Interviewer: How does a binder cover an oily surface while accommodating the charges around it? That is the problem posed by our target, a helix-turn-helix domain-containing protein from Bacteroidota.

Target sequence: MSKLHINEIRLFTTEEIPKINLSPGIEKRIQSILEMLDELIGSELNHKDDAIISLLNTIFVYCDGQCNIKSVISENDAKKAIVYKFKKLVDKWFAKYHKVSDYADLLNVSDNYLNECIKETIGVNAKAVITEKRIMTSRHALKFTDKTVKEICFELGFSSPDYFSYFFKKHTGVTPSMLRQN

Starting 69-residue minibinder: MRRAKRELDRLLKELLRDTDDEELTLEGIAVNVRIILPEMRGYIYVSDLFNAFLLYQIFEDIVERRRRQ

Predicted structure:
């Protein structure tokens, strides 16, 4: 069965597009697909795994069609390249490097220029990107591993479990222990 | 793309190493994809879509392998 390869979805291969805007009609269709995924994941339907594959494939097809693949070559392409590299560095180093200046240094740009690039391209500042990665990774470790809160804290580069719990609650509304209980 | 595949392989190895269950479950992968693709706000971040796509490829590989048993 022919499936989508990463090389066939152009927004993953050549362009450093940080987000895609969805038309209201396509957004509604994708939202309906996400709702069907929620139902299938919790269901006992025969062949649900095939249905999940097909629905995910459909989402990727719609998103690929919504992106502006014909990006205009301009000075904005240089800023988009910096944002792309920044995101890749955060994915790799978020447990070790927590400050905007750490990433600005790796990219050989100033903090101000890095923040300008990120704001113009994706509408948030550099700190928000770093924070979101740390929170997402923390939630995943809490939900899907048996590691203690303390172990997760130090593996993700937090200085103490008390600060980790404060940081996590501040950004998610619940403590790490409460998330794990549910 | 070669970097993206390497990054996913690294994340999966960490997930497997961090649990006593050395097998990824299809339900666990699907839940992670759903967490990455949150409720719509008129846009989707490409980085989130990319991570969801890598997990989808693993999901598909597991389903195909089970069919060949």
């Amino acid at each position: 069965m022919s499936k989508l390869h990463i090389n066939e979805i152009r927004l993953f291969t050549t362009e450093e597009i940080p987000k895609i805007n969805l038309s209201p009609g396509i957004e509604k269709r994708i939202q309906s697909i996400l709702e069907m995924l929620d139902e299938l994941i919790g269901s006992e339907l025969n062949h649900k795994d095939d249905a999940i594959i097909s629905l995910l494939n459909t989402i990727f097809v719609y998103c690929d069609g919504q992106c502006n693949i014909k990006s205009v070559i301009s000075e904005n392409d240089a800023k988009k390249a910096i944002v792309y590299k920044f995101k890749k560095l955060v994915d790799k180093w978020f447990a070790k490097y927590h400050k905007v200046s750490d990433y600005a240094d790796l990219l050989n740009v100033s903090d101000n220029y890095l923040n300008e690039c990120i704001k113009e391209t994706i509408g948030v500042n550099a700190k928000a990107v770093i924070t979101e990665k740390r929170i997402m990774t923390s939630r995943h470790a809490l939900k899907f591993t048996d590691k203690t809160v303390k172990e997760i804290c130090f593996e993700l580069g937090f200085s103490s479990p008390d600060y980790f719990s404060y940081f996590f609650k501040k950004h998610t509304g619940v403590t790490p222990s409460m998330l794990r209980q549910n | 793309m070669r970097r993206a595949k390497r990054e996913l392989d690294r994340l999966l190895k960490e997930l497997l190493r961090d649990t006593d269950d050395e097998e990824l479950t299809l339900e666990g992968i699907a839940v992670n994809v759903r967490i990455i693709l949150p409720e719509m706000r008129g846009y989707i971040y490409v980085s989130d879509l990319f991570n969801a796509f890598l997990l989808y490829q693993i999901f598909e590989d597991i389903v195909e392998r089970r069919r060949r048993q």

Designer: All structures and binding effects here come from prediction, not from laboratory measurement. The binder starts with its second and third helices against the target and a short strand between them pairing with the target's backbone. Each candidate carries mutations in the reference, meaning the best binder so far.

Interviewer: Would A4M count as an affinity-maturing mutation?

Designer: Yes, predicted affinity improves, and this becomes the reference. In the binder's first helix, A4 has no stable contact, whereas the longer methionine reaches target I6, probably burying more nonpolar surface. Binder R3 also gains hydrogen bonds to target Y84 and the F12 backbone.

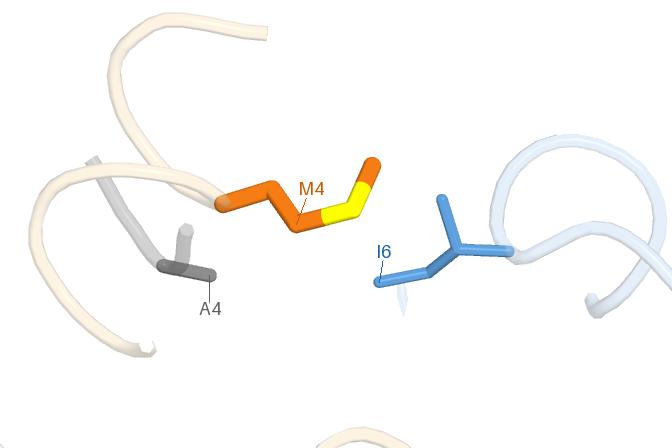
A4M beside target I6, with the old side chain gray, the new one orange and target residues blue. Only one of the repeated predictions is pictured each time, with dashes for its possible hydrogen bonds; only those that persist from model to model count as bonds in the text.

Interviewer: Is V46A a downgrade from the reference?

Designer: Yes, a large predicted downgrade. Binder V46, at the start of the third helix, nestles among target L11, F12, I17, P18, K19 and Y84. With alanine, no reliable binding arrangement emerges, perhaps because the pocket is underfilled.

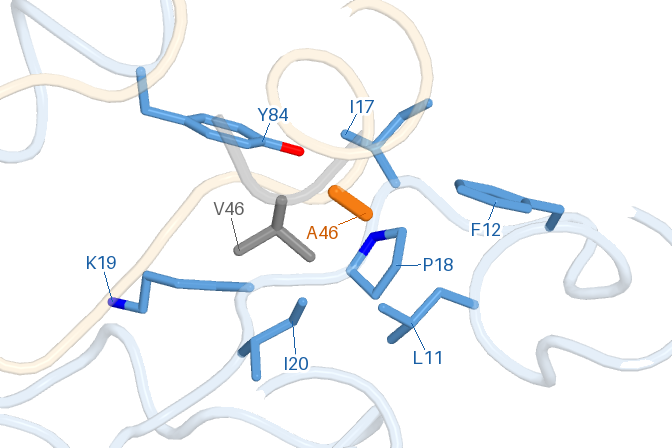
V46A with target L11, F12, P18 and K19.

Interviewer: Are M40I, V46A and F53Y together predicted to be an improvement?

Designer: No, a big step backward. In the reference, loop residue M40 touches target E27, I30 and Q31, while third-helix F53 lies against a patch including target I6, I9 and F60. The candidate cannot be placed confidently. V46A does that alone, so the other mutations remain hard to judge.

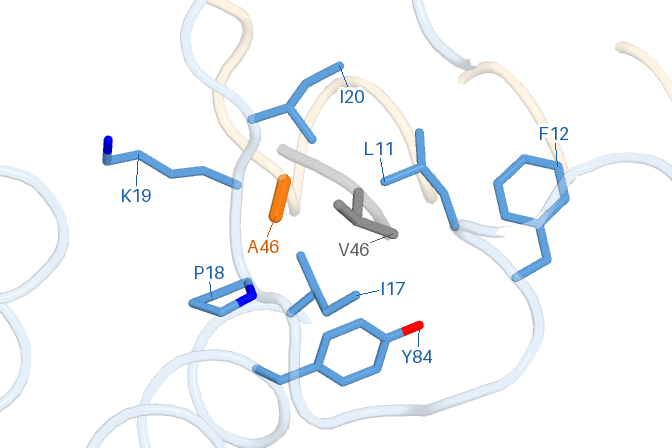
V46A from this candidate, overlaid on the reference pose near target F12, I17 and P18.

Interviewer: Is the Y45D candidate the better binder?

Designer: No, it is predicted to be far worse. Y45, on the binder's strand, rests against target K87 and I122. Aspartate keeps no steady contact, and the binder shifts. A short, charged group probably cannot replace the ring's broad surface.

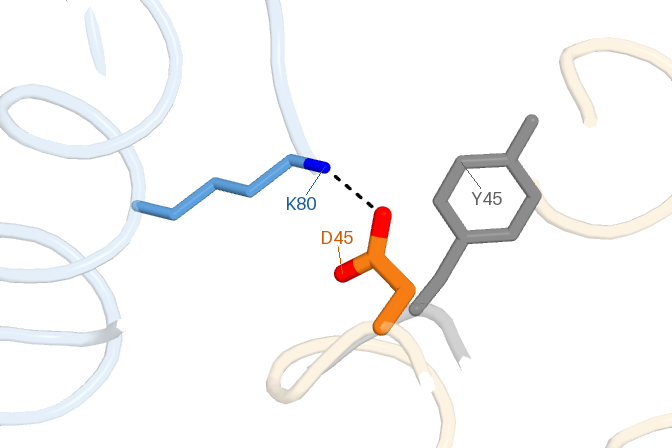
Y45D with target K80.

Interviewer: How does V46L alter recognition of the target?

Designer: Predicted recognition worsens sharply. Valine fits beside target F12 and shares a backbone hydrogen bond with target P18, but leucine yields no dependable pose. Since both smaller and larger replacements fare badly, I infer that the pocket selects for shape as well as oiliness.

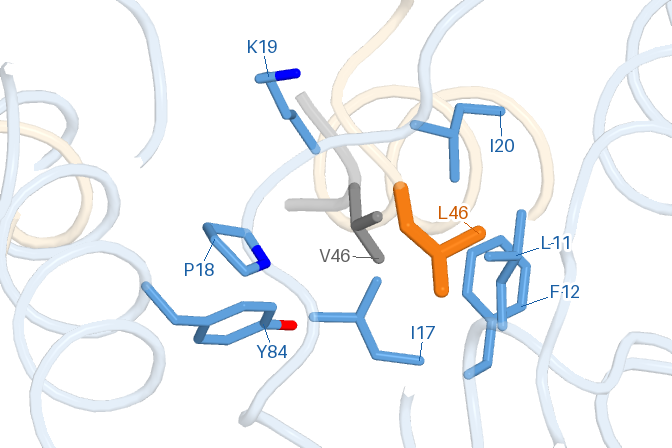
V46L overlaid on the reference pose near target L11, F12 and P18.

Interviewer: Do V31N, R34M and Y56F damage the interface?

Designer: Yes, modelled binding suffers badly. In the binder's second helix, V31 touches target F144 and R34 forms a salt bridge with target D38. In the third, Y56 hydrogen-bonds to target N57. The mutations remove a nonpolar group, a charge and a hydroxyl, and the pose becomes uncertain. Their effects cannot be separated.

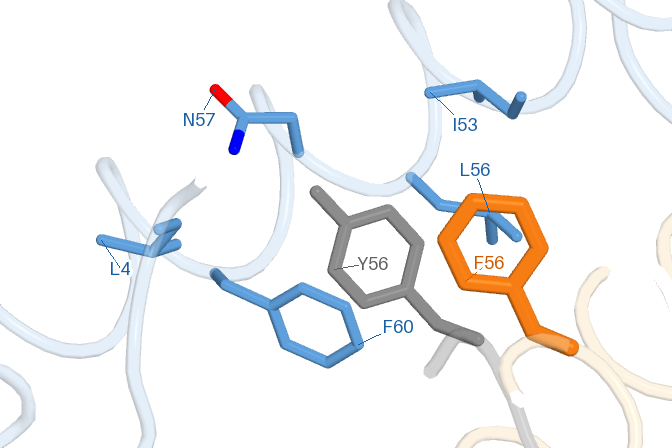
Y56F overlaid on the reference pose near target I53, L56, N57 and F60.

Interviewer: Would L49S mature affinity?

Designer: No, it severely erodes predicted affinity. L49, in the binder's third helix, sits against target F12, F60 and C63. Small, polar serine probably leaves this hydrophobic patch poorly covered, and no convincing complex emerges.

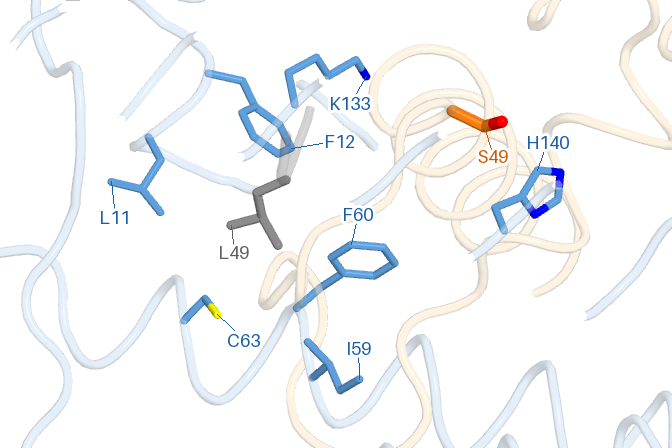
L49S overlaid on the reference pose near target F12, F60 and C63.

Interviewer: Should Y45F with F53Y and F59M be considered a downgrade?

Designer: Yes, a steep one in the predictions. The binder shifts, and its residue 45 trades target K87 and I122 for I17. Tyrosine at 53 retains only target L4 and F60, while methionine at 59 loses the ring's contacts with target D49, I52 and I53. Thinner third-helix packing is a plausible cause, though no mutation is isolated.

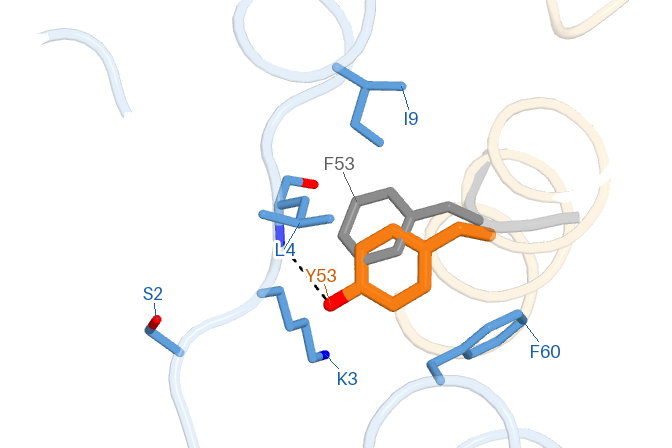
F53Y with target L4, I9 and F60.

Interviewer: Is A52L predicted to improve on the reference?

Designer: Yes, an improvement, and it joins A4M in the new reference. Third-helix A52 touches only target F60, whereas leucine also reaches L56, probably filling spare room. The binder shifts: its R3 loses contacts with target F12 and E15, its D9 pairs with target K80, and its L16 meets target K80 and Y84.

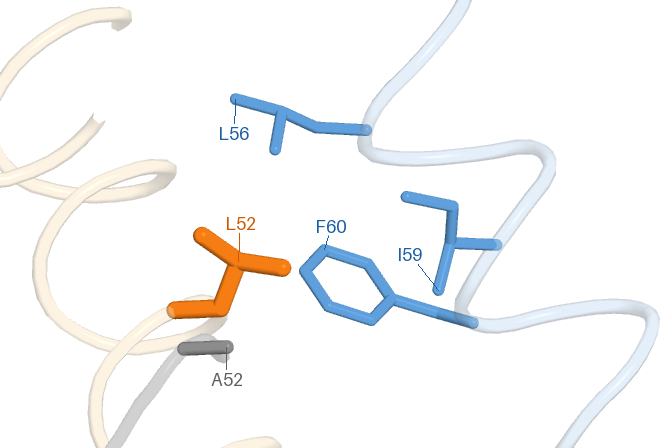
A52L with target L56, I59 and F60.

Interviewer: Do T19S, L37R and L52A make a better binder?

Designer: No, they are predicted to make a much worse one. Binder loop position 19 has no lasting contact either way. Arginine at 37 gains a salt bridge to target D38 but gives up Q31 and E35, and alanine at 52 only grazes target F60. The pose shifts. Undoing the previous gain probably contributes.

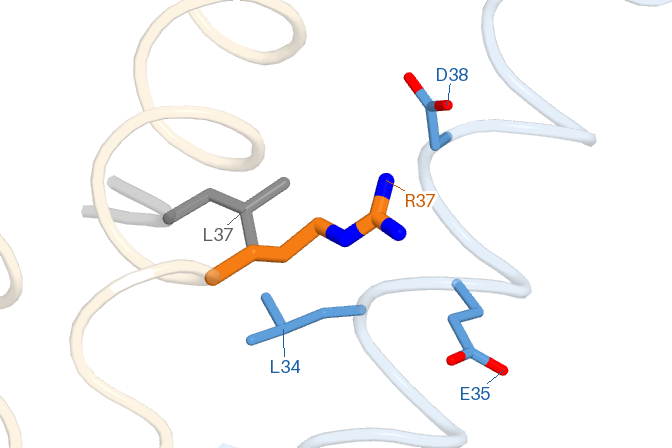
L37R with target L34, E35 and D38.

Interviewer: What does V63F do to recognition?

Designer: Computed recognition worsens. Late in the binder's third helix, valine contacts target D49 and I53. Phenylalanine keeps both and adds D50, but binder R66 loses its salt bridge to D49. A bulky ring may suit this acidic edge poorly.

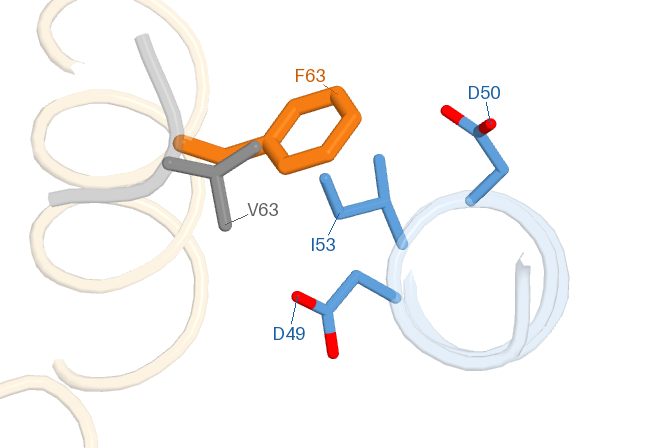
V63F with target D49, D50 and I53.

Interviewer: Is the interface harmed by R17F, M40G and F53N?

Designer: Yes, binding is expected to suffer greatly. In the reference, first-helix R17 makes a backbone hydrogen bond to target K87 and touches I122. Binder M40 covers target E27, I30 and Q31, and binder F53 meets target F60. The candidate has no trustworthy pose, possibly because two hydrophobic side chains go at once.

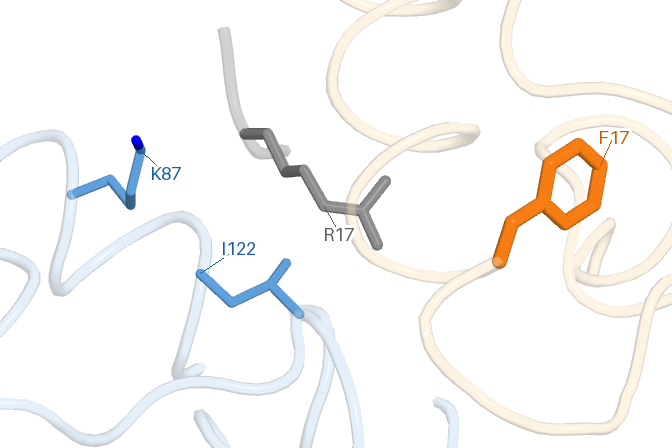
R17F overlaid on the reference pose near target K87 and I122.

Interviewer: Would D9E, R34L and L49F be affinity-maturing?

Designer: No, predicted affinity falls a long way. Binder positions 9 and 34 lose their salt bridges to target K80 and D38. Phenylalanine at 49 keeps target C63 but exchanges F60 for I20, C67 and I69 in a different pose. Lost charge pairing, extra bulk or both could be responsible.

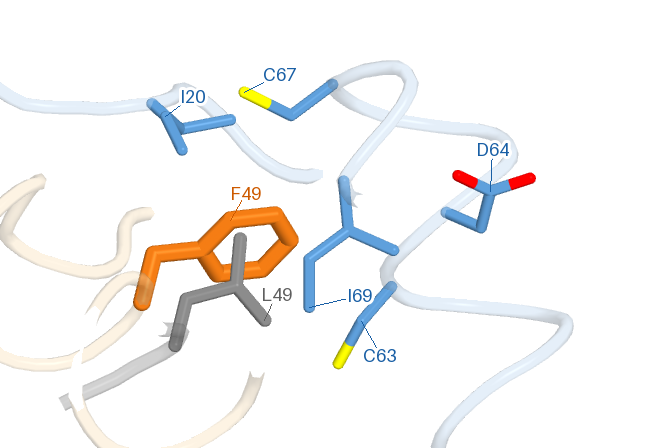
L49F with target I20, C63, C67 and I69.

Interviewer: Is the candidate with D18E, R41K and I58L a downgrade?

Designer: Yes, a predicted downgrade. Binder position 18 loses a faint contact with target K87, position 41 still brushes target E27, and position 58 stays on target Y84. Binder Q57 loses its backbone hydrogen bond to Y84, while binder D61 gains contact there. These small changes offer no clear explanation.

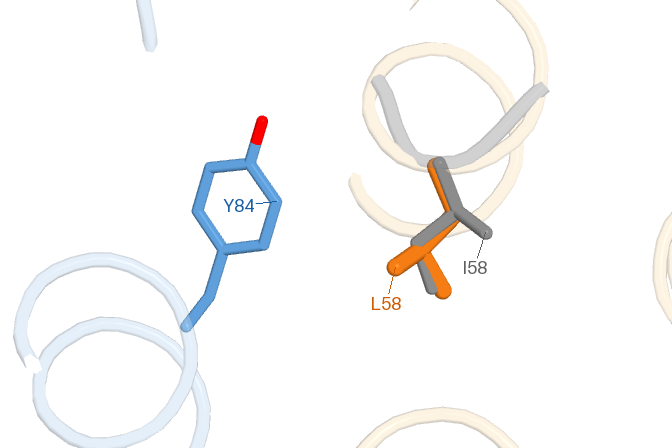
I58L with target Y84.

Interviewer: Are I29R, R41E and R66E expected to improve binding?

Designer: No, they are a major predicted setback. Second-helix I29 lies against target I41 and L56, and arginine holds neither. Binder position 41 remains marginal, while R66E replaces the salt bridge to target D49 with neighbouring negative charges. The binder shifts, plausibly through both lost packing and repulsion.

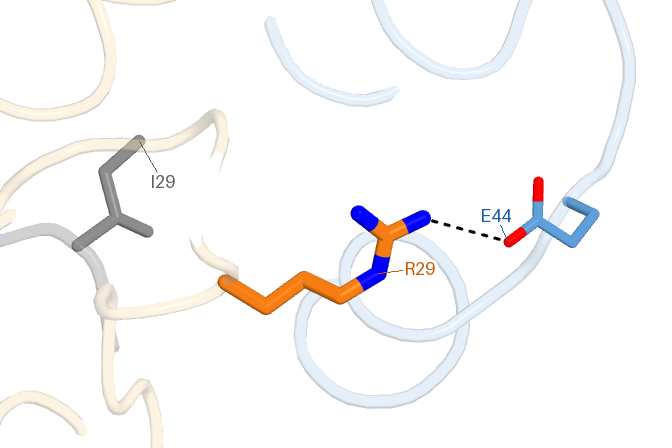
I29R with target E44.

Interviewer: Does I29L give the better binder?

Designer: No, it is predicted to be comparable, so the reference stays. Leucine keeps target L56 but loses I41, suggesting some tolerance for another nonpolar shape here.

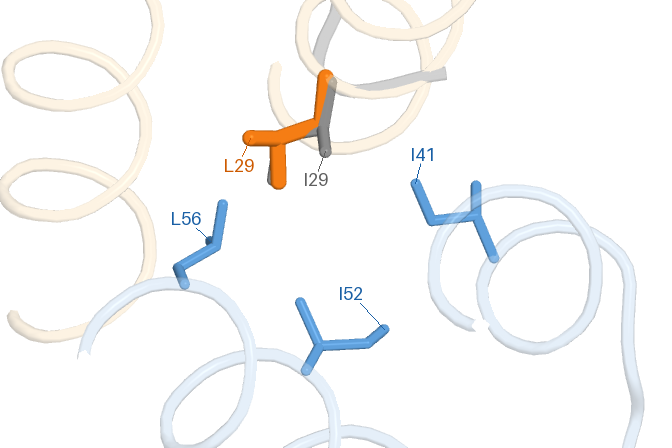
I29L with target I41, I52 and L56.

Interviewer: How do D9S, R41K and R67K alter recognition?

Designer: Predicted recognition improves, and all three are kept. Serine at 9 gives up the salt bridge to target K80, lysine at 41 still skims target E27, and lysine at 67 preserves the bridge to target D50. Binder N51 gains a hydrogen bond to K80, and binder K13 reaches target I122. Those indirect gains may help, but no single mutation can take credit.

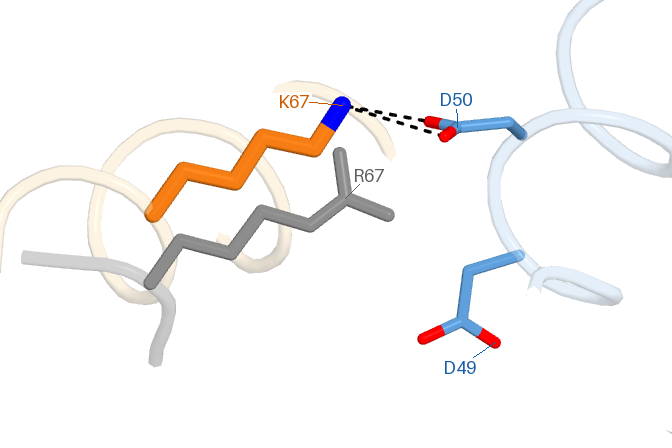
R67K with target D49 and D50.

Interviewer: Which design comes out best overall?

Designer: The one carrying A4M, D9S, R41K, A52L and R67K. It is predicted to bind far better than the start, with a confidently modelled interface, although binder M4 no longer makes a steady contact.

Final sequence: MRRMKRELSRLLKELLRDTDDEELTLEGIAVNVRIILPEMKGYIYVSDLFNLFLLYQIFEDIVERRKRQ

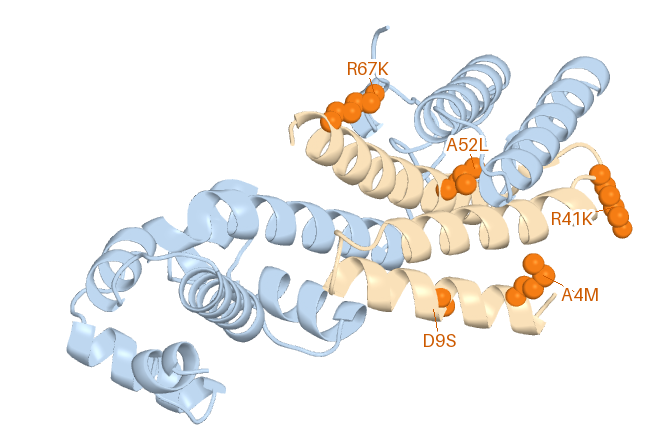
The final complex, with the target pale blue, the binder pale orange and side chains that differ from the start as orange spheres.

Interviewer: What does this target want from a binder?

Designer: The predictions favor a closely fitted hydrophobic third helix: valine at binder position 46 beside target F12 and P18, and leucines at 49 and 52 around target F60. On the binder's strand, they prefer tyrosine to aspartate at 45, and at position 29 either isoleucine or leucine serves.

With less certainty, because these changed only in combinations, they favor keeping binder M40, L37 and the aromatic F53, Y56 and F59, along with positive charges facing target D38, D49 and D50. They argue against shrinking or enlarging binder V46, putting a small polar residue at 49, adding a bulky ring at 63, and probably against bringing negative charge up to target D49.